Antibody Fv variants against the phosphodiesterase delta subunit

The target is the delta subunit of retinal rod rhodopsin-sensitive cGMP 3',5'-cyclic phosphodiesterase, a carrier of prenylated proteins. The site spans several β-strands and adjoining loops, and the binder is a 223-residue antibody Fv. All structures and binding outcomes here come from prediction, not measurement.

Target sequence: MSSDEDRAKEILKGFKLNWMNLRDAETGKVLWQGTEDLSLPGVEHEARVPKKILKCKAVSRELNFSSVEKLEKFRLEQKVFFKEWFFEFGFVIPNSTNTWQSLIEAAPESQMMPANVLTGNVVIETKFFDDDLHVSTSRVRLFYV

Starting Fv: VH: QVQLQESGPGLVKPSETLSLTCTVSGFSISDPALHWVRQAPGKGLEWLGVITSDEDTYYNTPFTSRLTISVDTSKNQFSLKLSSVTAADTAVYYCARFSLVRPDHWGQGTLVTVSS VL: EIVLTQSPDFQSVTPKEKVTITCRASQSFNGFLHWYQQKPDQSPKLLIKHASKLASGIPSRFSGSGSGTDFTLTINSLEAEDAATYYCQQFHLTYSTFGQGTKLEIK

A model of the two together, with the target as the first chain:
Amino acid sequence: MSSDEDRAKEILKGFKLNWMNLRDAETGKVLWQGTEDLSLPGVEHEARVPKKILKCKAVSRELNFSSVEKLEKFRLEQKVFFKEWFFEFGFVIPNSTNTWQSLIEAAPESQMMPANVLTGNVVIETKFFDDDLHVSTSRVRLFYV
Amino acid sequence: QVQLQESGPGLVKPSETLSLTCTVSGFSISDPALHWVRQAPGKGLEWLGVITSDEDTYYNTPFTSRLTISVDTSKNQFSLKLSSVTAADTAVYYCARFSLVRPDHWGQGTLVTVSS
Amino acid sequence: EIVLTQSPDFQSVTPKEKVTITCRASQSFNGFLHWYQQKPDQSPKLLIKHASKLASGIPSRFSGSGSGTDFTLTINSLEAEDAATYYCQQFHLTYSTFGQGTKLEIK
């Protein structure tokens, strides 16, 4: 029987984030695209996103990922400042490639800081889980351009 | 209120191009995406494709070589063209607004029969 | 491509009974799964969006559940007016698929 650390390492070894799109959820217009694997731990990633994303009422996130290992309940916990979001994909077939669409709704505009205050100061911390097993933690610093 | 209405010839000959128009009122066609769905008699719903507000198009795989979806914003109209039709393309054709954040709206549908 | 398979294809039901219709996806998409009702010669009508959110104006006897690959539509106490064909839909902003449909008839 593998330890939880050994299982987490095997899952991570076989996992790849292939690409990500951010779209305006109302119009379907692509706002940002990336092919870097932002899920890799051990480095602080950077992403340059357009300022106008701060004005969207909702953003659709499309994650394309591959997994060698079966995942019983793939999910993410994301944290920015004191706010957390929870996203669940569910069962992942071994040796599969999947596209995961998530809806990210904006905070009320009255609570949003301007882009020049936010740029370089926003770090998204993402925890990758299979059910209760923590697999990895990654960090992305945002720049609004 | 939001309305979608399909129009076009009810009869099309085999090998010709099926051409339909969806006229939109009650919202700006520059905002939400517009989808086309069809339903053959006695059969289920089949998604054909979508045009997004930046005029990108995405088609269901079997139709990529025959289907064109377009928009004329000056007329508040979306169009569907399906080339090289056969009897298998006989169906009720719907235009619809699907959205992650807004309510769905469907047209009433228009029957197109492909027959010699 | 995601294929949605509904069960059953057809069911004859008695009023007041609880009815369960399932929709199984060929792979997880955990994006957005919707349920539609369609009566003869009518456009489809949205019942449930996002797997479990009841659409505006839809009676509370309808409910939806599920995630990943397995989804369920439940009609808790069937009414005669619920005789119709029901479809599940997988929805992304750039593509969609429908299940093959489940026809409910009243005994």
């Amino acid at each position: 029987m593998s330890s939880d650390e050994d299982r987490a390492k095997e899952i991570l070894k076989g996992f790849k984030l292939n690409w990500m799109n951010l779209r305006d959820a109302e119009t379907g217009k692509v706002l940002w695209q990336g092919t870097e694997d932002l899920s890799l731990p051990g480095v602080e990633h950077e992403a340059r996103v357009p300022k106008k994303i701060l004005k969207c009422k909702a953003v659709s996130r499309e994650l394309n990922f591959s997994s060698v290992e079966k995942l019983e309940k793939f999910r993410l916990e994301q944290k920015v400042f004191f706010k957390e979001w929870f996203f669940e994909f569910g069962f992942v077939i071994p040796n599969s490639t999947n596209t995961w669409q998530s809806l990210i709704e904006a905070a009320p505009e009255s609570q949003m800081m301007p882009a020049n205050v936010l740029t370089g100061n926003v770090v998204i911390e993402t925890k990758f889980f299979d059910d209760d097993l923590h697999v990895s933690t990654s960090r992305v610093r945002l720049f609004y351009v | 209120q939001v309305q979608l209405q399909e129009s076009g010839p009810g009869l099309v000959k085999p090998s010709e191009t099926l051409s339909l128009t969806c006229t939109v009122s009650g919202f700006s066609i520059s905002d939400p995406a517009l989808h086309w769905v069809r339903q053959a008699p006695g059969k289920g719903l089949e998604w054909l494709g979508v045009i997004t507000s930046d005029e990108d198009t995405y088609y269901n795989t079997p139709f990529t070589s025959r289907l064109t979806i377009s928009v004329d914003t000056s007329k508040n109209q979306f169009s569907l063209k399906l080339s090289s039709v056969t009897a298998a393309d006989t169906a009720v054709y719907y235009c619809a607004r699907f959205s992650l954040v807004r309510p769905d709206h469907w047209g009433q549908g228009t029957l197109v029969t492909v027959s010699s | 491509e995601i294929v949605l398979t509904q069960s059953p294809d057809f069911q004859s039901v008695t009023p007041k009974e609880k009815v369960t219709i399932t929709c199984r996806a060929s792979q997880s998409f955990n994006g957005f799964l919707h349920w539609y009702q369609q009566k003869p010669d009518q456009s489809p009508k949205l019942l449930i969006k996002h797997a479990s959110k009841l659409a505006s104006g839809i009676p509370s006897r309808f409910s939806g559940s599920g995630s990943g690959t397995d989804f369920t539509l439940t009609i808790n106490s069937l009414e005669a007016e619920d005789a119709a064909t029901y479809y599940c839909q997988q929805f992304h902003l750039t593509y969609s698929t429908f299940g093959q449909g489940t026809k409910l008839e009243i005994k």

Numbering is sequential along each chain. At the start, heavy-chain CDR-H2 and CDR-H3 meet the target loop from Ala25 to Lys29, while light-chain CDR-L1 and CDR-L3 cover the strands around target Gln101. Each step is compared with the baseline, the best design so far.

Grafting heavy-chain D31Y and S53T and light-chain H92T onto the starting design leaves its predicted grip about unchanged. Heavy-chain Thr53 retains a hydroxyl and, like the serine, hydrogen-bonds to the backbone of target Thr27, while heavy-chain Tyr31 gives up only a marginal contact. Light-chain Thr92 merely brushes target Gln101, where the histidine packed, and light-chain Phe91 loses its backbone hydrogen bond to that residue. The set is tolerated but not kept.

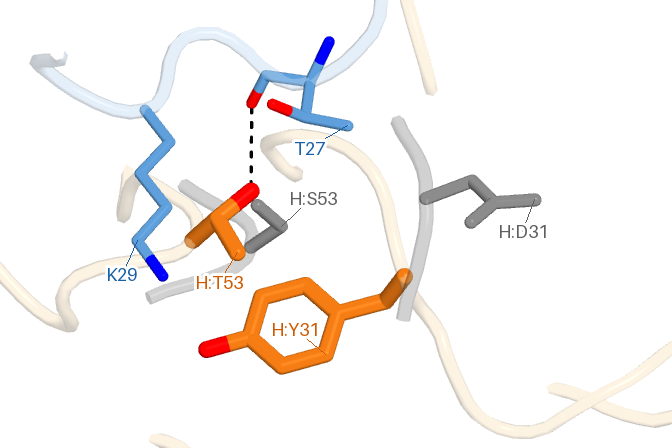
Heavy-chain S53T and D31Y near target Thr27 and Lys29, with old side chains gray, new ones orange and target residues blue. Here and below, any dashes link polar atoms that lie close in one sampled model; the text counts only contacts that most of the models share.

Carrying heavy-chain D54E and light-chain L93T, the binder is greatly impaired in predicted binding. In the baseline, heavy-chain Asp54 rests against target Lys29, and light-chain Leu93 against target Arg23 and Ser60. The variant has no reliable pose. The shorter, branched threonine may fail to fill the leucine's space, but the longer acid could also be responsible.

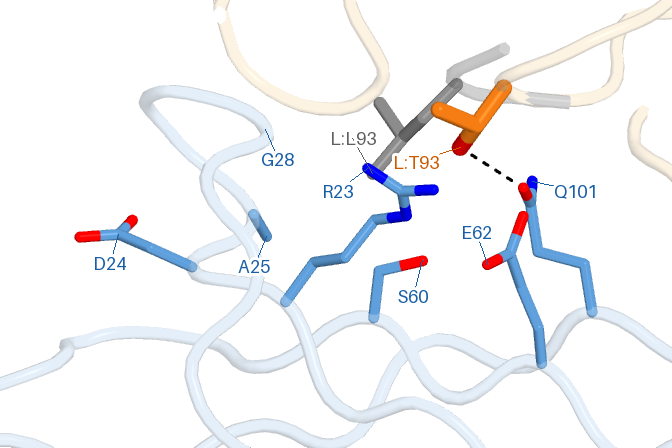
Light-chain L93T among target Arg23, Ser60, Glu62 and Gln101.

The variant with heavy-chain S53N and D54Y will presumably bind far more weakly than the baseline. Both substitutions enlarge residues that lie against the target loop, at Thr27 and Lys29 respectively. Crowding or the loss of an acid beside the lysine could explain this, though the complex is too uncertain to tell.

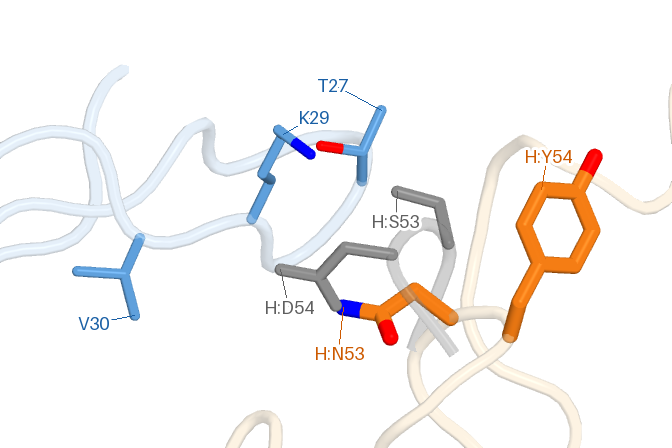
Heavy-chain S53N and D54Y beside target Thr27, Lys29 and Val30.

When heavy-chain L100F and light-chain F29I and N30S enter the binder, predicted affinity falls sharply. Heavy-chain Leu100 sits among target Ala25, Gln101 and Leu103 in the baseline, whereas the two light-chain residues only graze the target. An aromatic ring may be too bulky for that junction of loop and strand, but no dependable pose confirms it.

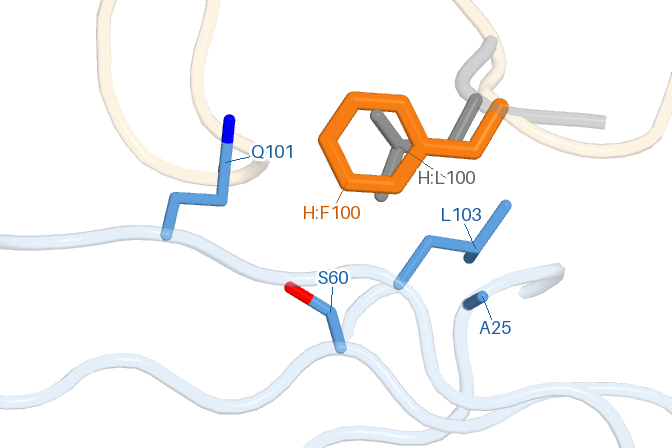
Heavy-chain L100F with target Ala25, Ser60, Gln101 and Leu103.

With heavy-chain S53N and light-chain S28V and F32N, modelled binding deteriorates severely, and no convincing complex forms. In the baseline, light-chain Ser28 hydrogen-bonds to the backbone of target Phe91, which a valine side chain cannot do. Light-chain Phe32 covers target Gln101 and Leu103 with a nonpolar face that asparagine lacks. Either loss could matter, as could the heavy-chain change beside target Thr27.

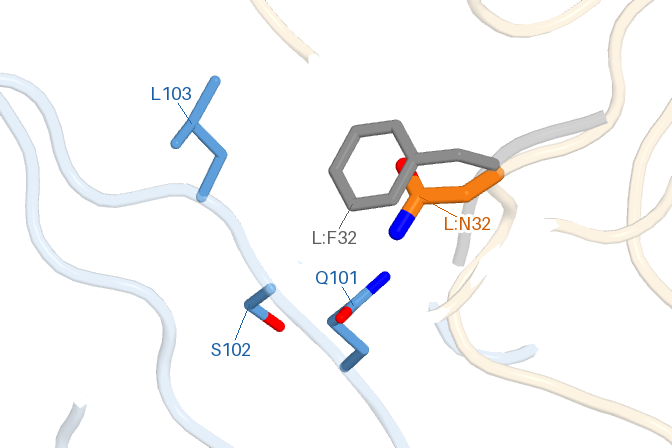
Light-chain F32N, laid onto the earlier design's pose, near target Gln101, Ser102 and Leu103.

Grafting heavy-chain A33L onto the baseline, still the starting design, improves its predicted grip. The alanine makes no lasting contact, but the leucine reaches target Thr27, and heavy-chain Asp31 also settles against that residue. The larger aliphatic side chain probably fills space beside the target loop. This variant becomes the baseline.

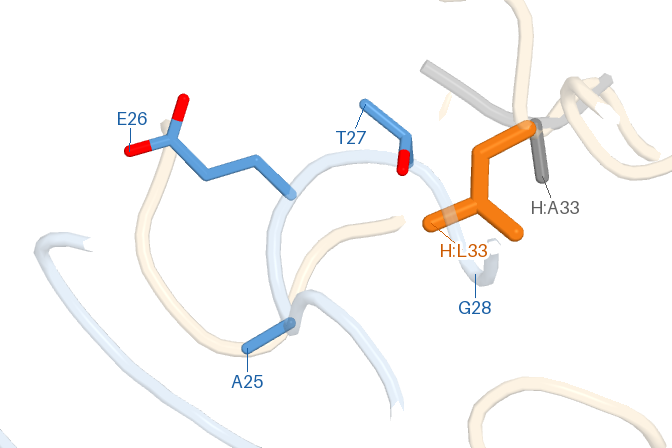
Heavy-chain A33L beside target Ala25, Glu26, Thr27 and Gly28.

Carrying heavy-chain S53D and L100V, the binder is expected to be badly impaired, and it cannot be placed with confidence. Heavy-chain Ser53 hydrogen-bonds to target Thr27 in the baseline, and heavy-chain Leu100 lies against target Gln101 and Leu103. Aspartate brings negative charge to a loop that already bears target Glu26, and valine has less reach than leucine, so both may contribute.

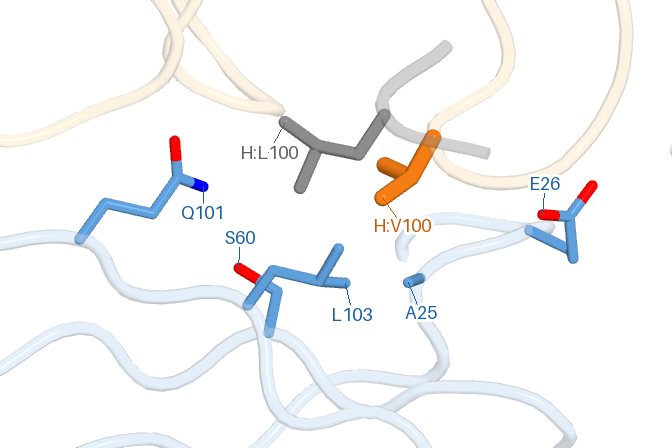
Heavy-chain L100V with target Ala25, Glu26, Gln101 and Leu103.

The variant with heavy-chain D31H and light-chain N30G is predicted to bind more strongly than the baseline. Light-chain Asn30 leans on target Trp100 and hydrogen-bonds to the backbone of target Gln101, whereas the glycine pairs with Gln101 backbone to backbone, suggesting a closer approach to the strand. The histidine removes a negative charge near target Glu26. Although heavy-chain Leu100 and light-chain Phe91 lose contacts with target Gln101, both substitutions are carried forward.

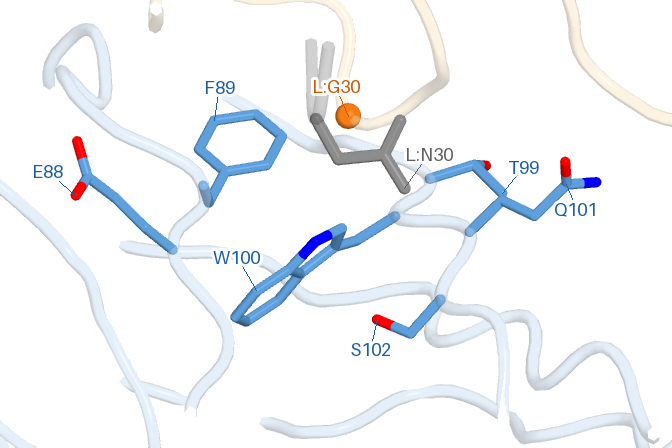
Light-chain N30G near target Phe89, Thr99, Trp100 and Gln101.

When heavy-chain H31D and P32Y and light-chain F91L are introduced, predicted affinity rises. All three new residues only skim the target, so their own contacts do not explain the gain. Elsewhere, light-chain His92 gains packing and a hydrogen bond at target Thr99, and light-chain Leu93 reaches target Glu62, while the heavy chain gives up contacts with target Thr27 and Gly28. The Fv may be settling toward its light-chain side. This variant becomes the baseline, with heavy-chain Asp31 restored.

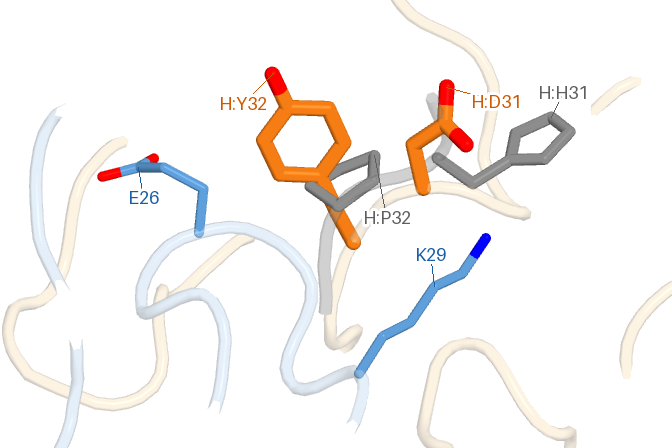
Heavy-chain H31D and P32Y near target Glu26 and Lys29.

With light-chain L93N, computed binding deteriorates. The leucine lies against target Glu62, Thr99 and Gln101. Asparagine adds a hydrogen bond to target Gln101 and meets target Arg23, but leaves the other two residues, and light-chain His92 also stops packing against target Thr99. The added polar bond apparently does not repay the lost nonpolar coverage.

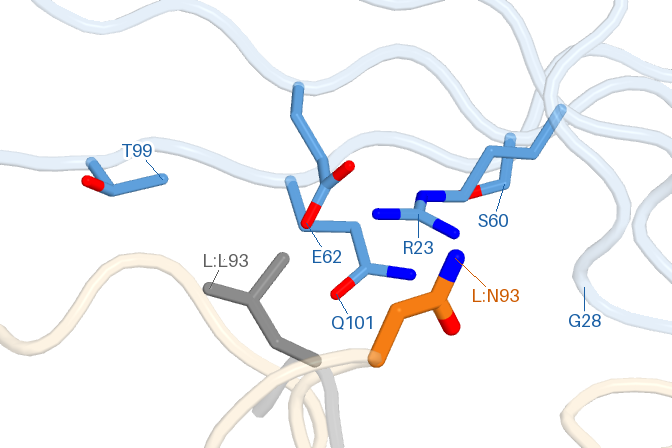
Light-chain L93N among target Arg23, Glu62, Thr99 and Gln101.

Grafting heavy-chain S99K and light-chain G30L and L91Q onto the baseline greatly loosens its predicted grip and leaves no trustworthy pose. Heavy-chain Ser99 adjoins target Glu26, where a lysine might seem complementary, and light-chain Leu91 hardly meets the target. A leucine at light-chain position 30 could obstruct the backbone pairing with target Gln101, although this step does not separate the three effects.

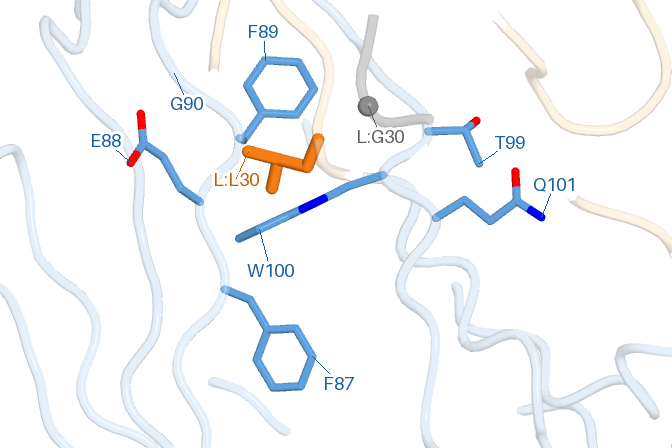
Light-chain G30L, laid onto the earlier design's pose, near target Glu88, Phe89, Trp100 and Gln101.

Carrying light-chain F29L, the binder is impaired in modelled binding. The phenylalanine only grazes target Phe89 and Thr99, and the leucine has no stable contact, yet the pose shifts. Hydrogen bonds from light-chain Gly30, Ser67 and His92 to target Gln101, Glu88 and Thr99, respectively, disappear. The ring may therefore support the shape of CDR-L1 from within.

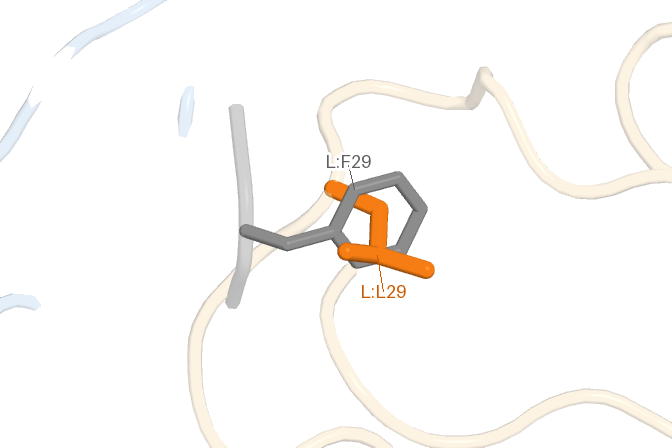
Light-chain F29L, with no target residue close enough to be drawn.

The light-chain G30N variant will presumably bind far more weakly than the baseline. The backbone pairing with target Gln101 gives way to glancing contacts, and light-chain Ser67 and His92 again lose their hydrogen bonds. Heavy-chain Leu33 gains contacts with the target loop without making up the deficit. This step isolates the glycine, whose lack of a side chain probably lets CDR-L1 lie close to the strand.

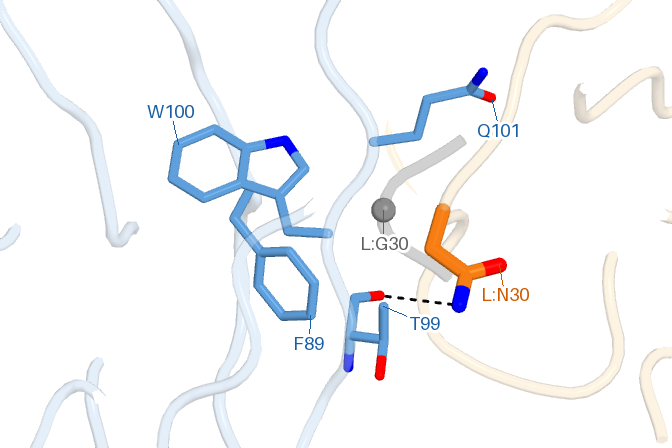
Light-chain G30N beside target Phe89, Thr99, Trp100 and Gln101.

When heavy-chain S30D and light-chain G30N and L91F go in together, predicted affinity falls steeply. The asparagine rests on target Trp100, but the backbone pairing with target Gln101 is again absent. The other two positions have only faint contacts before and after. The result resembles that of G30N alone, so restoring light-chain Phe91 in this combination brings no rescue.

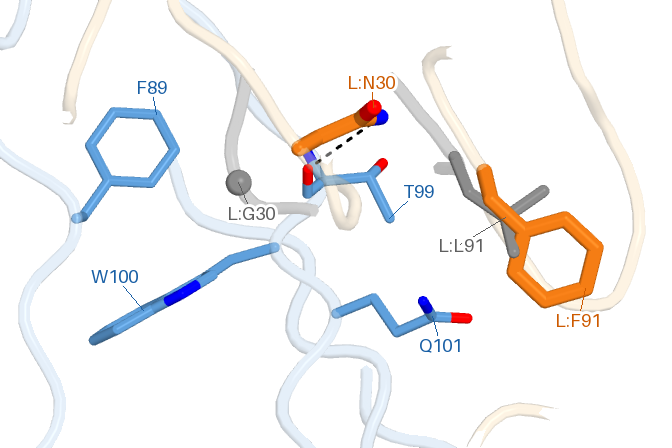
Light-chain G30N and L91F near target Phe89, Thr99, Trp100 and Gln101.

With heavy-chain Y32R and L100V, modelled binding deteriorates. The arginine only brushes target Glu26 and Thr27, forming no salt bridge. Heavy-chain Leu100 packs against target Arg23 and Ala25, and its backbone hydrogen-bonds to target Ala25 and Gln101, whereas the valine contacts only target Leu103. That lost link between loop and strand is a plausible cause, though it is not isolated.

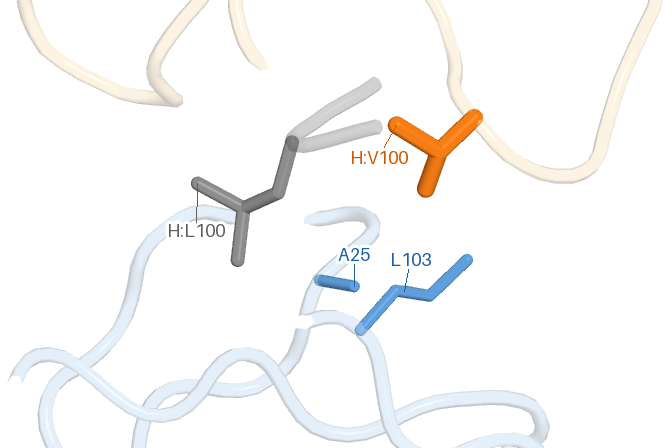
Heavy-chain L100V near target Ala25 and Leu103, with the old binder laid onto the new pose.

Grafting heavy-chain L33A onto the baseline loosens its predicted grip. The leucine touches target Glu26, Thr27 and Gly28 only lightly here, and the alanine makes no consistent contact. The result agrees with the earlier opposite substitution and suggests that even loose filling of this space is useful. The leucine stays.

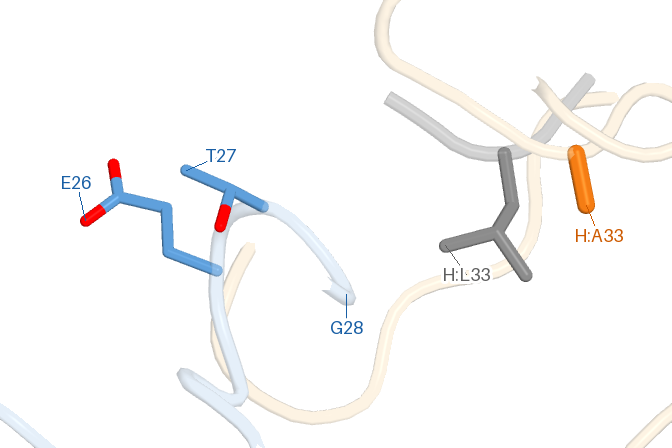
Heavy-chain L33A beside target Glu26, Thr27 and Gly28.

The best design overall carries heavy-chain P32Y and A33L and light-chain N30G and F91L. It is predicted to bind far better than the start, and its interface is modelled with confidence.

Final Fv: VH: QVQLQESGPGLVKPSETLSLTCTVSGFSISDYLLHWVRQAPGKGLEWLGVITSDEDTYYNTPFTSRLTISVDTSKNQFSLKLSSVTAADTAVYYCARFSLVRPDHWGQGTLVTVSS VL: EIVLTQSPDFQSVTPKEKVTITCRASQSFGGFLHWYQQKPDQSPKLLIKHASKLASGIPSRFSGSGSGTDFTLTINSLEAEDAATYYCQQLHLTYSTFGQGTKLEIK

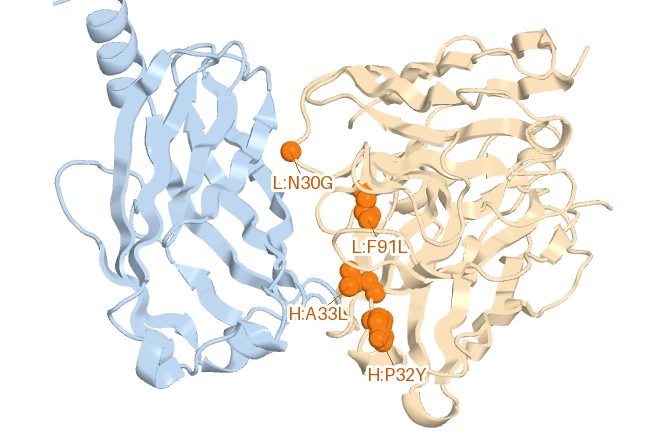
The whole final complex, with the target pale blue, the binder pale orange and side chains that differ from the start as orange spheres.

The predictions favor a binder that lies close along the target strand from Thr99 to Leu103 while holding the neighboring loop. Single substitutions support glycine at light-chain position 30 for backbone pairing with target Gln101, leucine at light-chain 93 for nonpolar coverage, phenylalanine at light-chain 29, probably for loop support, and leucine at heavy-chain 33 beside target Thr27. Combined substitutions suggest, less firmly, keeping leucine at heavy-chain 100, an aromatic ring at light-chain 32, and small hydroxyl side chains at heavy-chain 53 and light-chain 28. The modelled interface also includes a salt bridge from heavy-chain Arg102 to target Glu26 and hydrogen bonds from light-chain Ser67 and His92, none tested alone. The predictions disfavor adding a side chain at light-chain 30, making light-chain 93 polar or shrinking heavy-chain 33, and every combination that replaces heavy-chain Leu100 or Asp54 fares worse.